Client: Which surface of the target does this nanobody cover? The target is a DUF3052 domain-containing protein from Actinomycetota.

Target sequence: MLLVNAPQSLPLDGDACDDGRPEPYDVILLFCPDAAALREGFAAARERLARDGGLWVCWPKRSSGVATDLSENPVRDHGLAQGLVDNKVCAVDETWSGLRFVYRLRDR

Starting nanobody: QVKLEESGGGLVQAGRSLRLSCAASEHLSNYFALGWFRQAPGKERESVAVIFNIGDITSYADSVKGRFTISRDNAKKTLYLQMNSLKPEDTAVYYCAASGLSKRYGTSWGQGTQVTVSS

Here is the predicted structure of the unmutated complex.
């Protein structure tokens, strides 16, 4: 599991640490406070993703009080434009929402 | 701050099983990572098992792999540790922990529950 642009290092540590693991990654979390971060980070994260893996784009929830130009639909639109498809949405924690992107079956 | 309360500890013979529970005062989805840690007398606290909110990814200490299973029930706000094939070296106080990604929320710890495995 790889965290990109995360607000802090992986909590409760464990063996799921992202450092030193060989590519491609099965799970990537890309933390995007705004649309600029999404545009800057998505393609690089996609290139590091295993063909059967999931890229989670994470953005601040409205309830967090953090100002953002991101919500589920702009995130979905960007991932689709970049050639992936979404298949799951959920809370990442109290502050962050996440949308999971995967390679289309034909691209695996 | 979430309150965490462990239960299910006790005295058990080696080779037997025990299930620990951790009741949370908040929804478990508020936390990016949930875990079980343990501290034996004279030792530092060590990670036992962690479950991440995303993808239900789990991580285990080598000493417990294949014997222990972390799980959660979001509806009951409860984290579990199923401990099978217990050994005397599993004797410790077991702590539940929860951690988010926000600076506002550091790691929250339970009070601990004693597990004693007799030979």

Consultant: It covers a largely hydrophobic patch of strands, including target L29, F31, W56 and V92, and loops around target L12 and E94. Every structure and binding effect here comes from computation rather than experiment.

Client: What do the binder replacements N30T, Y31W and L101Y do?

Consultant: In CDR1, N30 shares a backbone hydrogen bond with target E94, and Y31 grazes target V92. In CDR3, L101 nestles against target P11, F31 and W96. The mutant ranks far below the start and cannot be placed reliably, so the cause is unclear.

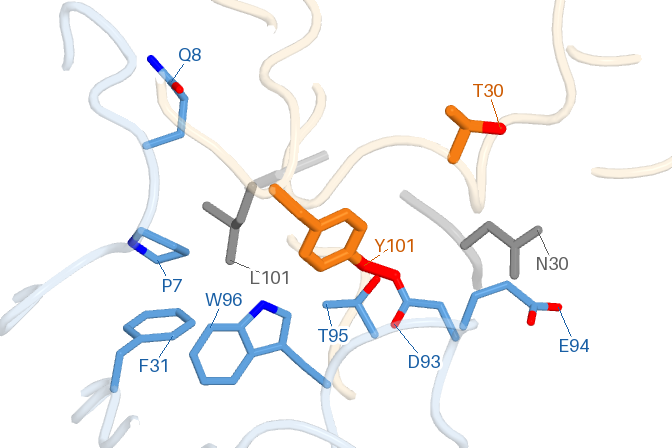
L101Y and N30T near target F31, E94 and W96, with old side chains gray, new ones orange and target residues blue. Here and below, any dashes link polar atoms that lie close in one sampled model; the text follows the consensus of the predictions, so the two can differ.

Client: And S29Y with S102A?

Consultant: These serines, in CDR1 and CDR3 respectively, both skim target D93 and its neighbors. Predicted affinity decreases sharply, with no dependable model of the complex to explain it. The start remains the incumbent, the best design so far.

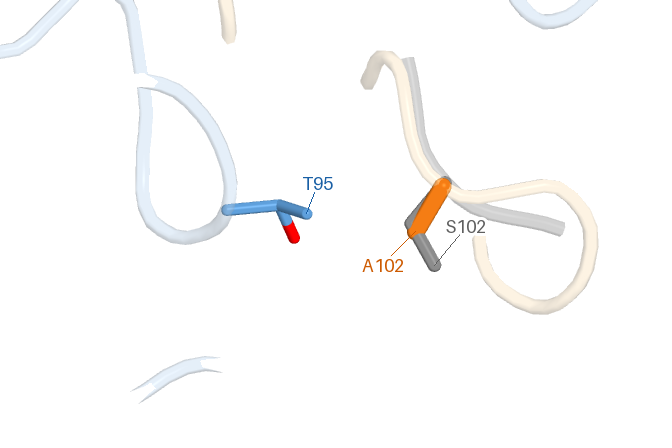
S102A beside target T95.

Client: What about G55E and L101I?

Consultant: G55 in CDR2 scarcely reaches target W56, while L101 rests against target F31 and W96. This mutant outperforms the start in silico and becomes the incumbent. E55 lies against target W56, hydrogen-bonds to it and forms a salt bridge with target R100. I101 keeps both aromatic partners and adds target P7. The charge pairing plausibly helps, though neither replacement is tested alone.

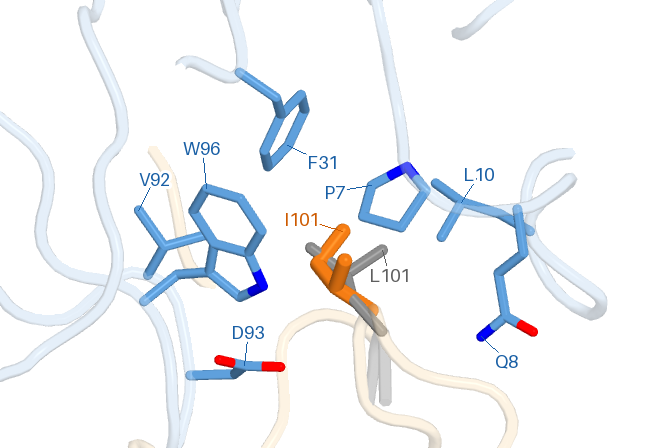
L101I among target P7, F31, D93 and W96.

Client: How do L34S and G100L fare on that background?

Consultant: L34 in CDR1 brushes target L12, and G100 in CDR3 brushes target D93. Predicted affinity is essentially unchanged, so the incumbent stays. L100 leans on target D93 and E94, but binder I101 loses target W96, perhaps cancelling any gain.

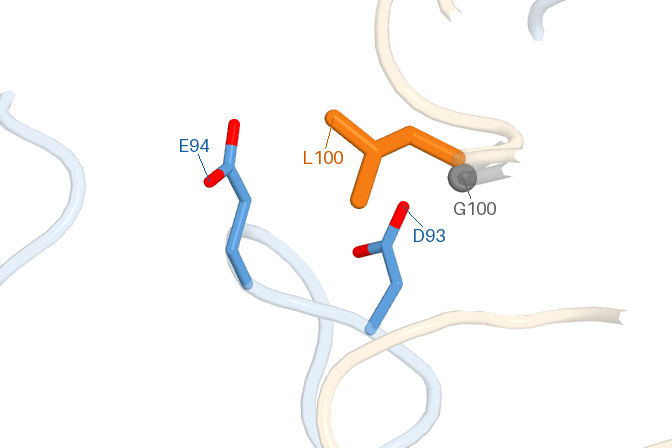
G100L beside target D93 and E94.

Client: What happens with F32W and F52V?

Consultant: F32 in CDR1 contacts target L3, L29 and V92; F52 in CDR2 covers target M1, A16 and C17. The mutant ranks lower. W32 meets target L10 and V92, while V52 hardly reaches the surface. Valine may be too short, although its effect cannot be separated from the tryptophan's.

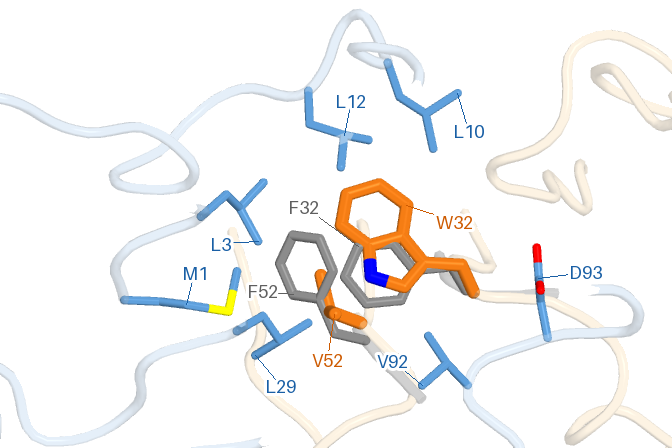
F32W and F52V with target M1, L3, L10 and V92.

Client: And A33G with S102G?

Consultant: A33 in CDR1 sits against target L12, and S102 skims target Q8 and D93. The pair is predicted to impair binding. G33 retains little contact, and binder I101 loses target P7. Removing a methyl group and loosening two loops may outweigh contacts gained elsewhere.

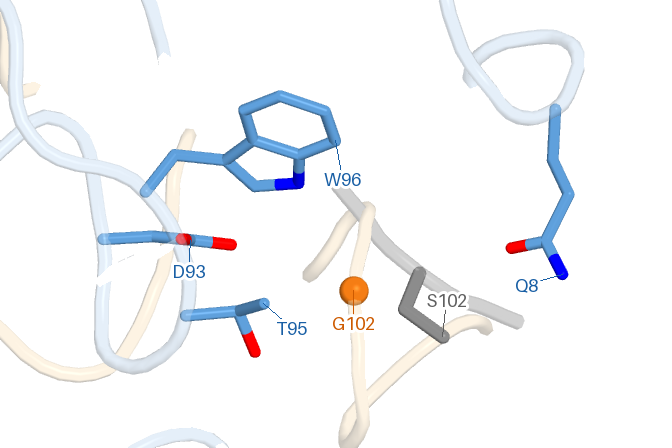
S102G near target Q8, D93, T95 and W96.

Client: What comes of I54L and S99W?

Consultant: I54 in CDR2 fits against target L29, W56 and V92, and S99 in CDR3 against target L12. The mutant underperforms in silico. L54 keeps the same partners. W99 reaches target L10 and P11, but target L12 loses its contacts with binder positions 33, 37 and 99, suggesting that the bulky ring disturbs the loop's fit.

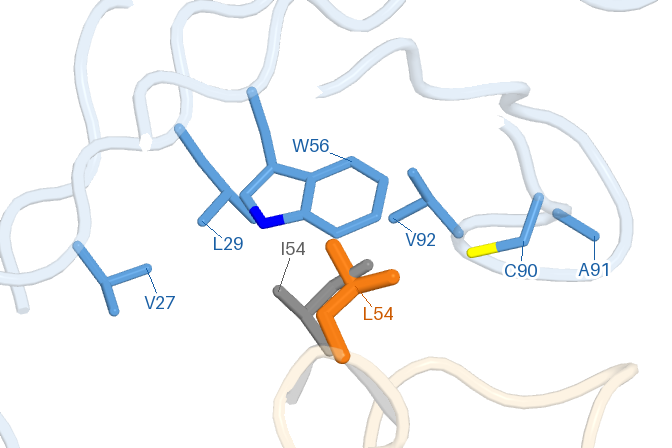
I54L among target L29, W56 and V92.

Client: How about E55I and S59T?

Consultant: E55 bonds with target W56 and R100, while S59 in CDR2 lies at the fringe, near target A16. This mutant ranks far lower. I55 contacts target M1, V27, L29 and W56, and T59 meets target A16. However, the glutamate's polar bonds vanish, as do binder N53's hydrogen bonds to the backbone of target A91 and V92. Extra hydrophobic contact apparently cannot compensate.

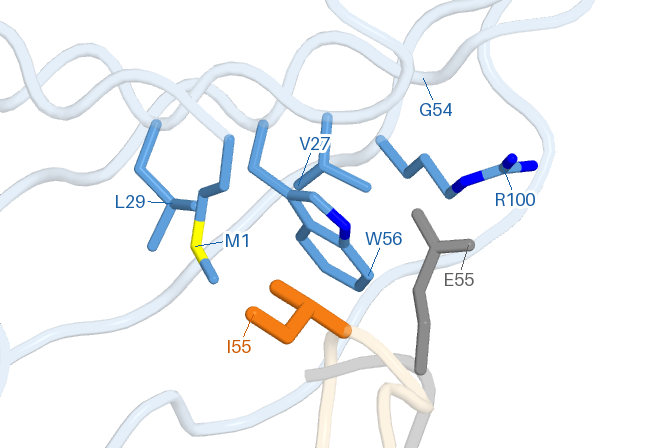
E55I with target M1, V27, W56 and R100.

Client: What about F52T with S99F?

Consultant: F52 covers target M1, A16 and C17, and S99 adjoins target L12. Predicted affinity decreases. T52 keeps only target M1, F99 finds no lasting partner, and binder A33 and F37 again lose target L12. Both shrinking position 52 and putting a ring at 99 may contribute.

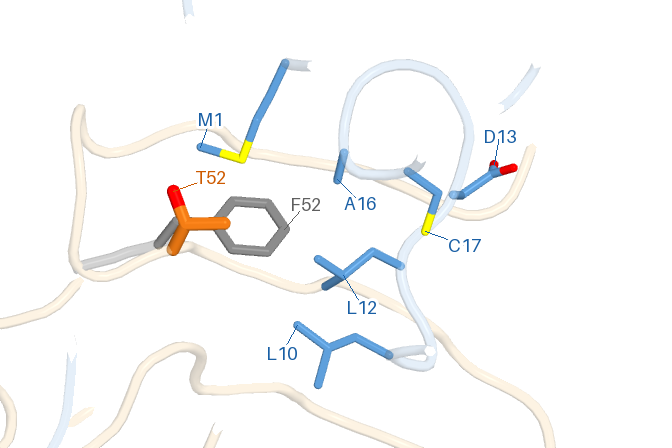
F52T near target M1, A16 and C17.

Client: And I57L, S59T and K103L?

Consultant: I57 in CDR2 touches target M1 and V27, S59 is peripheral, and K103 in CDR3 rests on target Q8. The mutant ranks about level and is not kept. L57 retains both partners, T59 has none, and L103 adds target P7 as binder I101 loses it. The exchanges seem to balance.

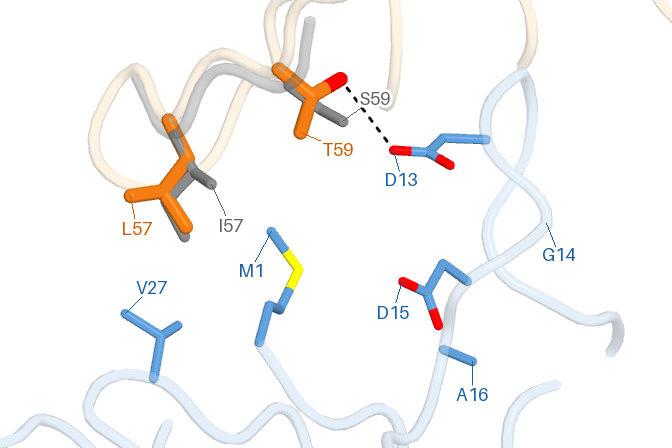
I57L and S59T with target M1, A16 and V27.

Client: What do E55G, I101L and K103E do?

Consultant: E55 engages target W56 and R100, I101 meets target P7, F31 and W96, and K103 touches target Q8. Together, the replacements are predicted to impair binding. G55 and E103 make no consistent contact, while L101 keeps the aromatic partners. This fits a useful role for E55 without isolating it.

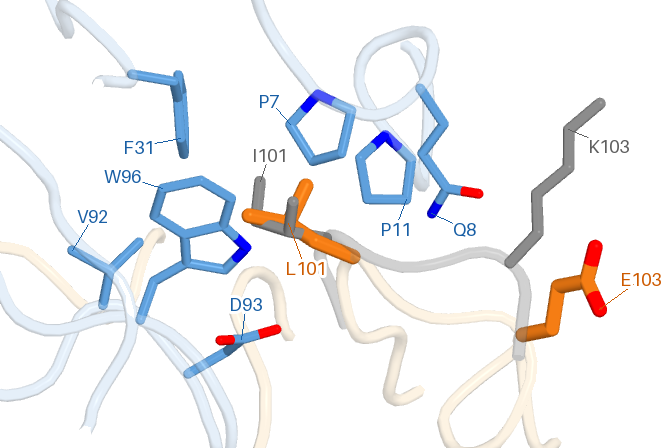
I101L and K103E near target P7, Q8, F31 and W96.

Client: How do L34F, S99R and S102T compare?

Consultant: S99 contacts target L12, which L34 only grazes, and S102 skims target Q8 and D93. Predicted binding holds about steady, and the incumbent stays. R99 keeps target L12, adds target P11 and hydrogen-bonds to the backbone of target S9, while F34 and T102 make little or no contact. Binder F52 loses target A16 and C17, possibly offsetting the gains.

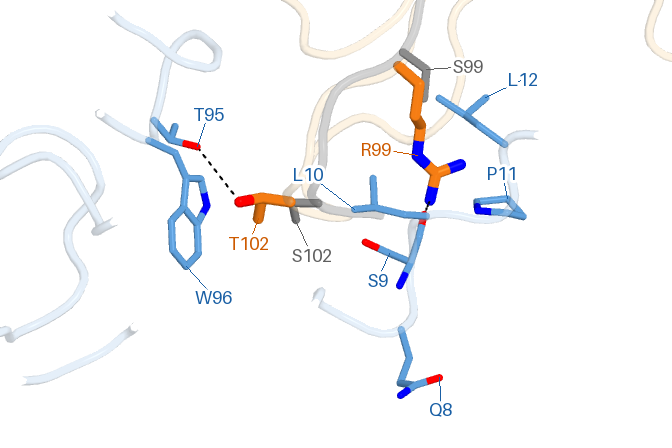
S99R and S102T with target S9, P11, L12 and T95.

Client: How do N30R, I54L and E55D fare?

Consultant: N30 bonds to the backbone of target E94, I54 meets target L29, W56 and V92, and E55 engages target W56 and R100. The mutant ranks far lower than the incumbent and lacks a reliable placement. Aspartate may be too short despite keeping the charge, but any of the three could be responsible.

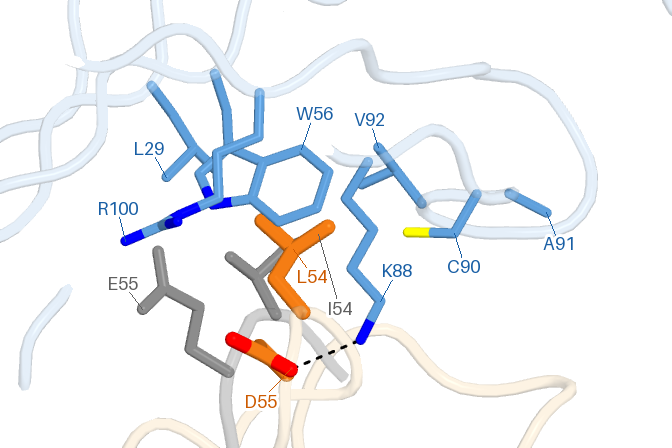
I54L and E55D near target L29, W56, V92 and R100.

Client: And L34M with S99A?

Consultant: Both old residues face target L12, L34 only loosely. Predicted affinity increases, making this the incumbent. M34 and A99 have much the same contacts as before. Elsewhere in the binder, F52 trades target A16 for L10, G100 makes a backbone hydrogen bond to target Q8, and I101 gains target P11. Alanine may suit the neighboring leucine better than a polar serine does, but methionine could also contribute.

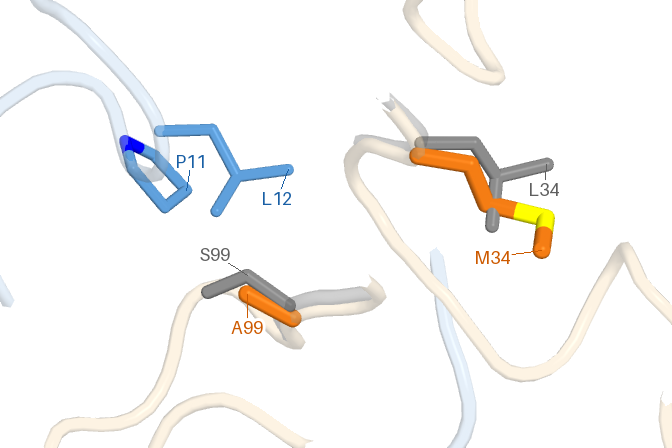
S99A and L34M beside target P11 and L12.

Client: What about S29Y and K103R?

Consultant: S29 skims target A91 through E94, and K103 rests on target Q8. The mutant underperforms heavily in silico. Y29 finds no stable partner, R103 only brushes target P7 and Q8, and binder N30 loses its backbone bond to target E94. Both mutants containing S29Y fare badly, so tyrosine may unsettle CDR1.

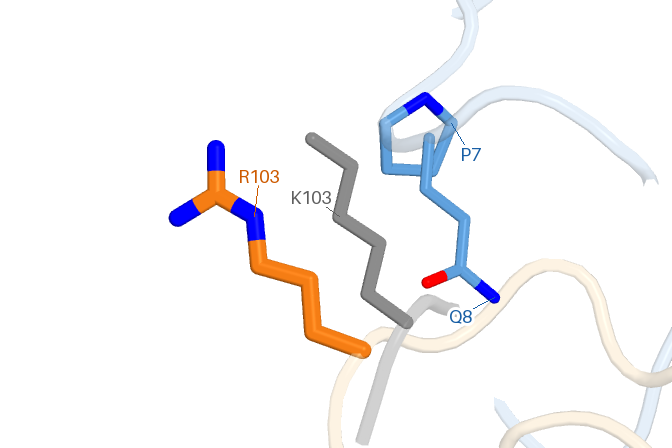
K103R beside target P7 and Q8.

Client: What happens with F32W, A33I and D56G?

Consultant: F32 contacts target L10, P11, L29, V92 and D93, A33 touches target L12, and D56 in CDR2 has no regular partner. The mutant ranks higher and becomes the incumbent, with the nanobody sitting differently. W32 meets target L3, P7, F31, V92 and D93, I33 spans target L10 and L12, and framework F37 moves to target L10 and P11. Binder E26 also leaves the like-charged target E94. Fuller hydrophobic packing and less repulsion may explain the gain. F32W ranks lower alongside F52V, so the credit belongs to the combination.

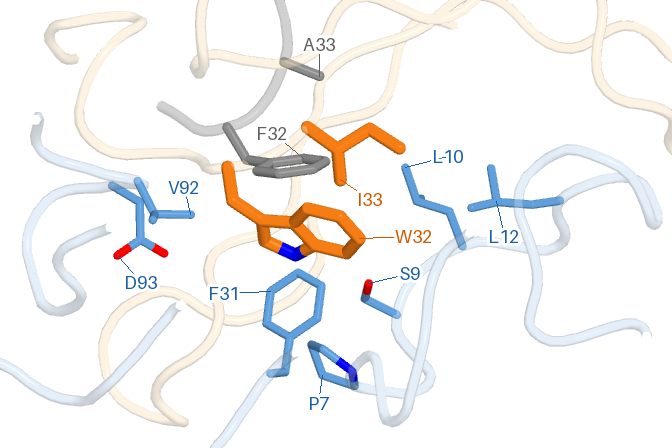
F32W and A33I among target P7, L10, L12, F31 and V92.

Client: And E55S with S102N?

Consultant: E55 now pairs with target K88 as well as R100 and still bonds to target W56, while S102 touches target T95. Predicted affinity decreases steeply, and no trustworthy placement emerges. Serine cannot form those salt bridges, a plausible cause, though S102N may share the blame.

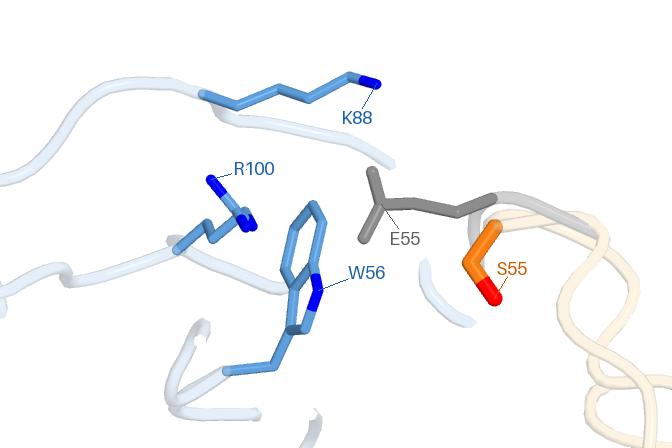
E55S, laid onto the earlier design's pose, with target W56, K88 and R100.

Client: Which design is best overall?

Consultant: It carries F32W, A33I, L34M, G55E, D56G, S99A and L101I, ranks far higher than the start and has a confidently predicted interface.

Final nanobody: QVKLEESGGGLVQAGRSLRLSCAASEHLSNYWIMGWFRQAPGKERESVAVIFNIEGITSYADSVKGRFTISRDNAKKTLYLQMNSLKPEDTAVYYCAAAGISKRYGTSWGQGTQVTVSS

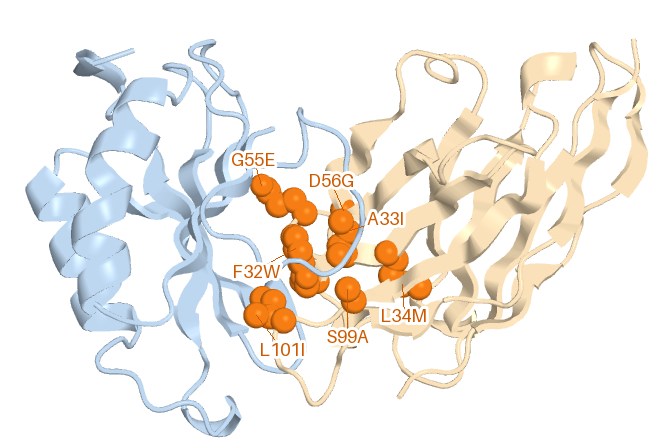
The final complex, with the target pale blue, the binder pale orange and side chains that differ from the start as orange spheres.

Client: What does this target want from a binder?

Consultant: The predictions favor hydrophobic coverage with a well-placed acid. Binder W32, I54 and I101 cover the patch around target L29, F31, V92 and W96. The binder's aromatic F52 meets target M1 and L3, while its I33, F37 and small A99 accommodate the loop around target L10. Glutamate at binder position 55 reaches target W56, K88 and R100, and binder N30 and N53 hydrogen-bond to the target backbone.

Since the replacements come in groups, the cautions are inferences. The predictions argue against replacing binder E55, shrinking F52, placing glycine at 33, or putting aromatic rings at 29 or 99.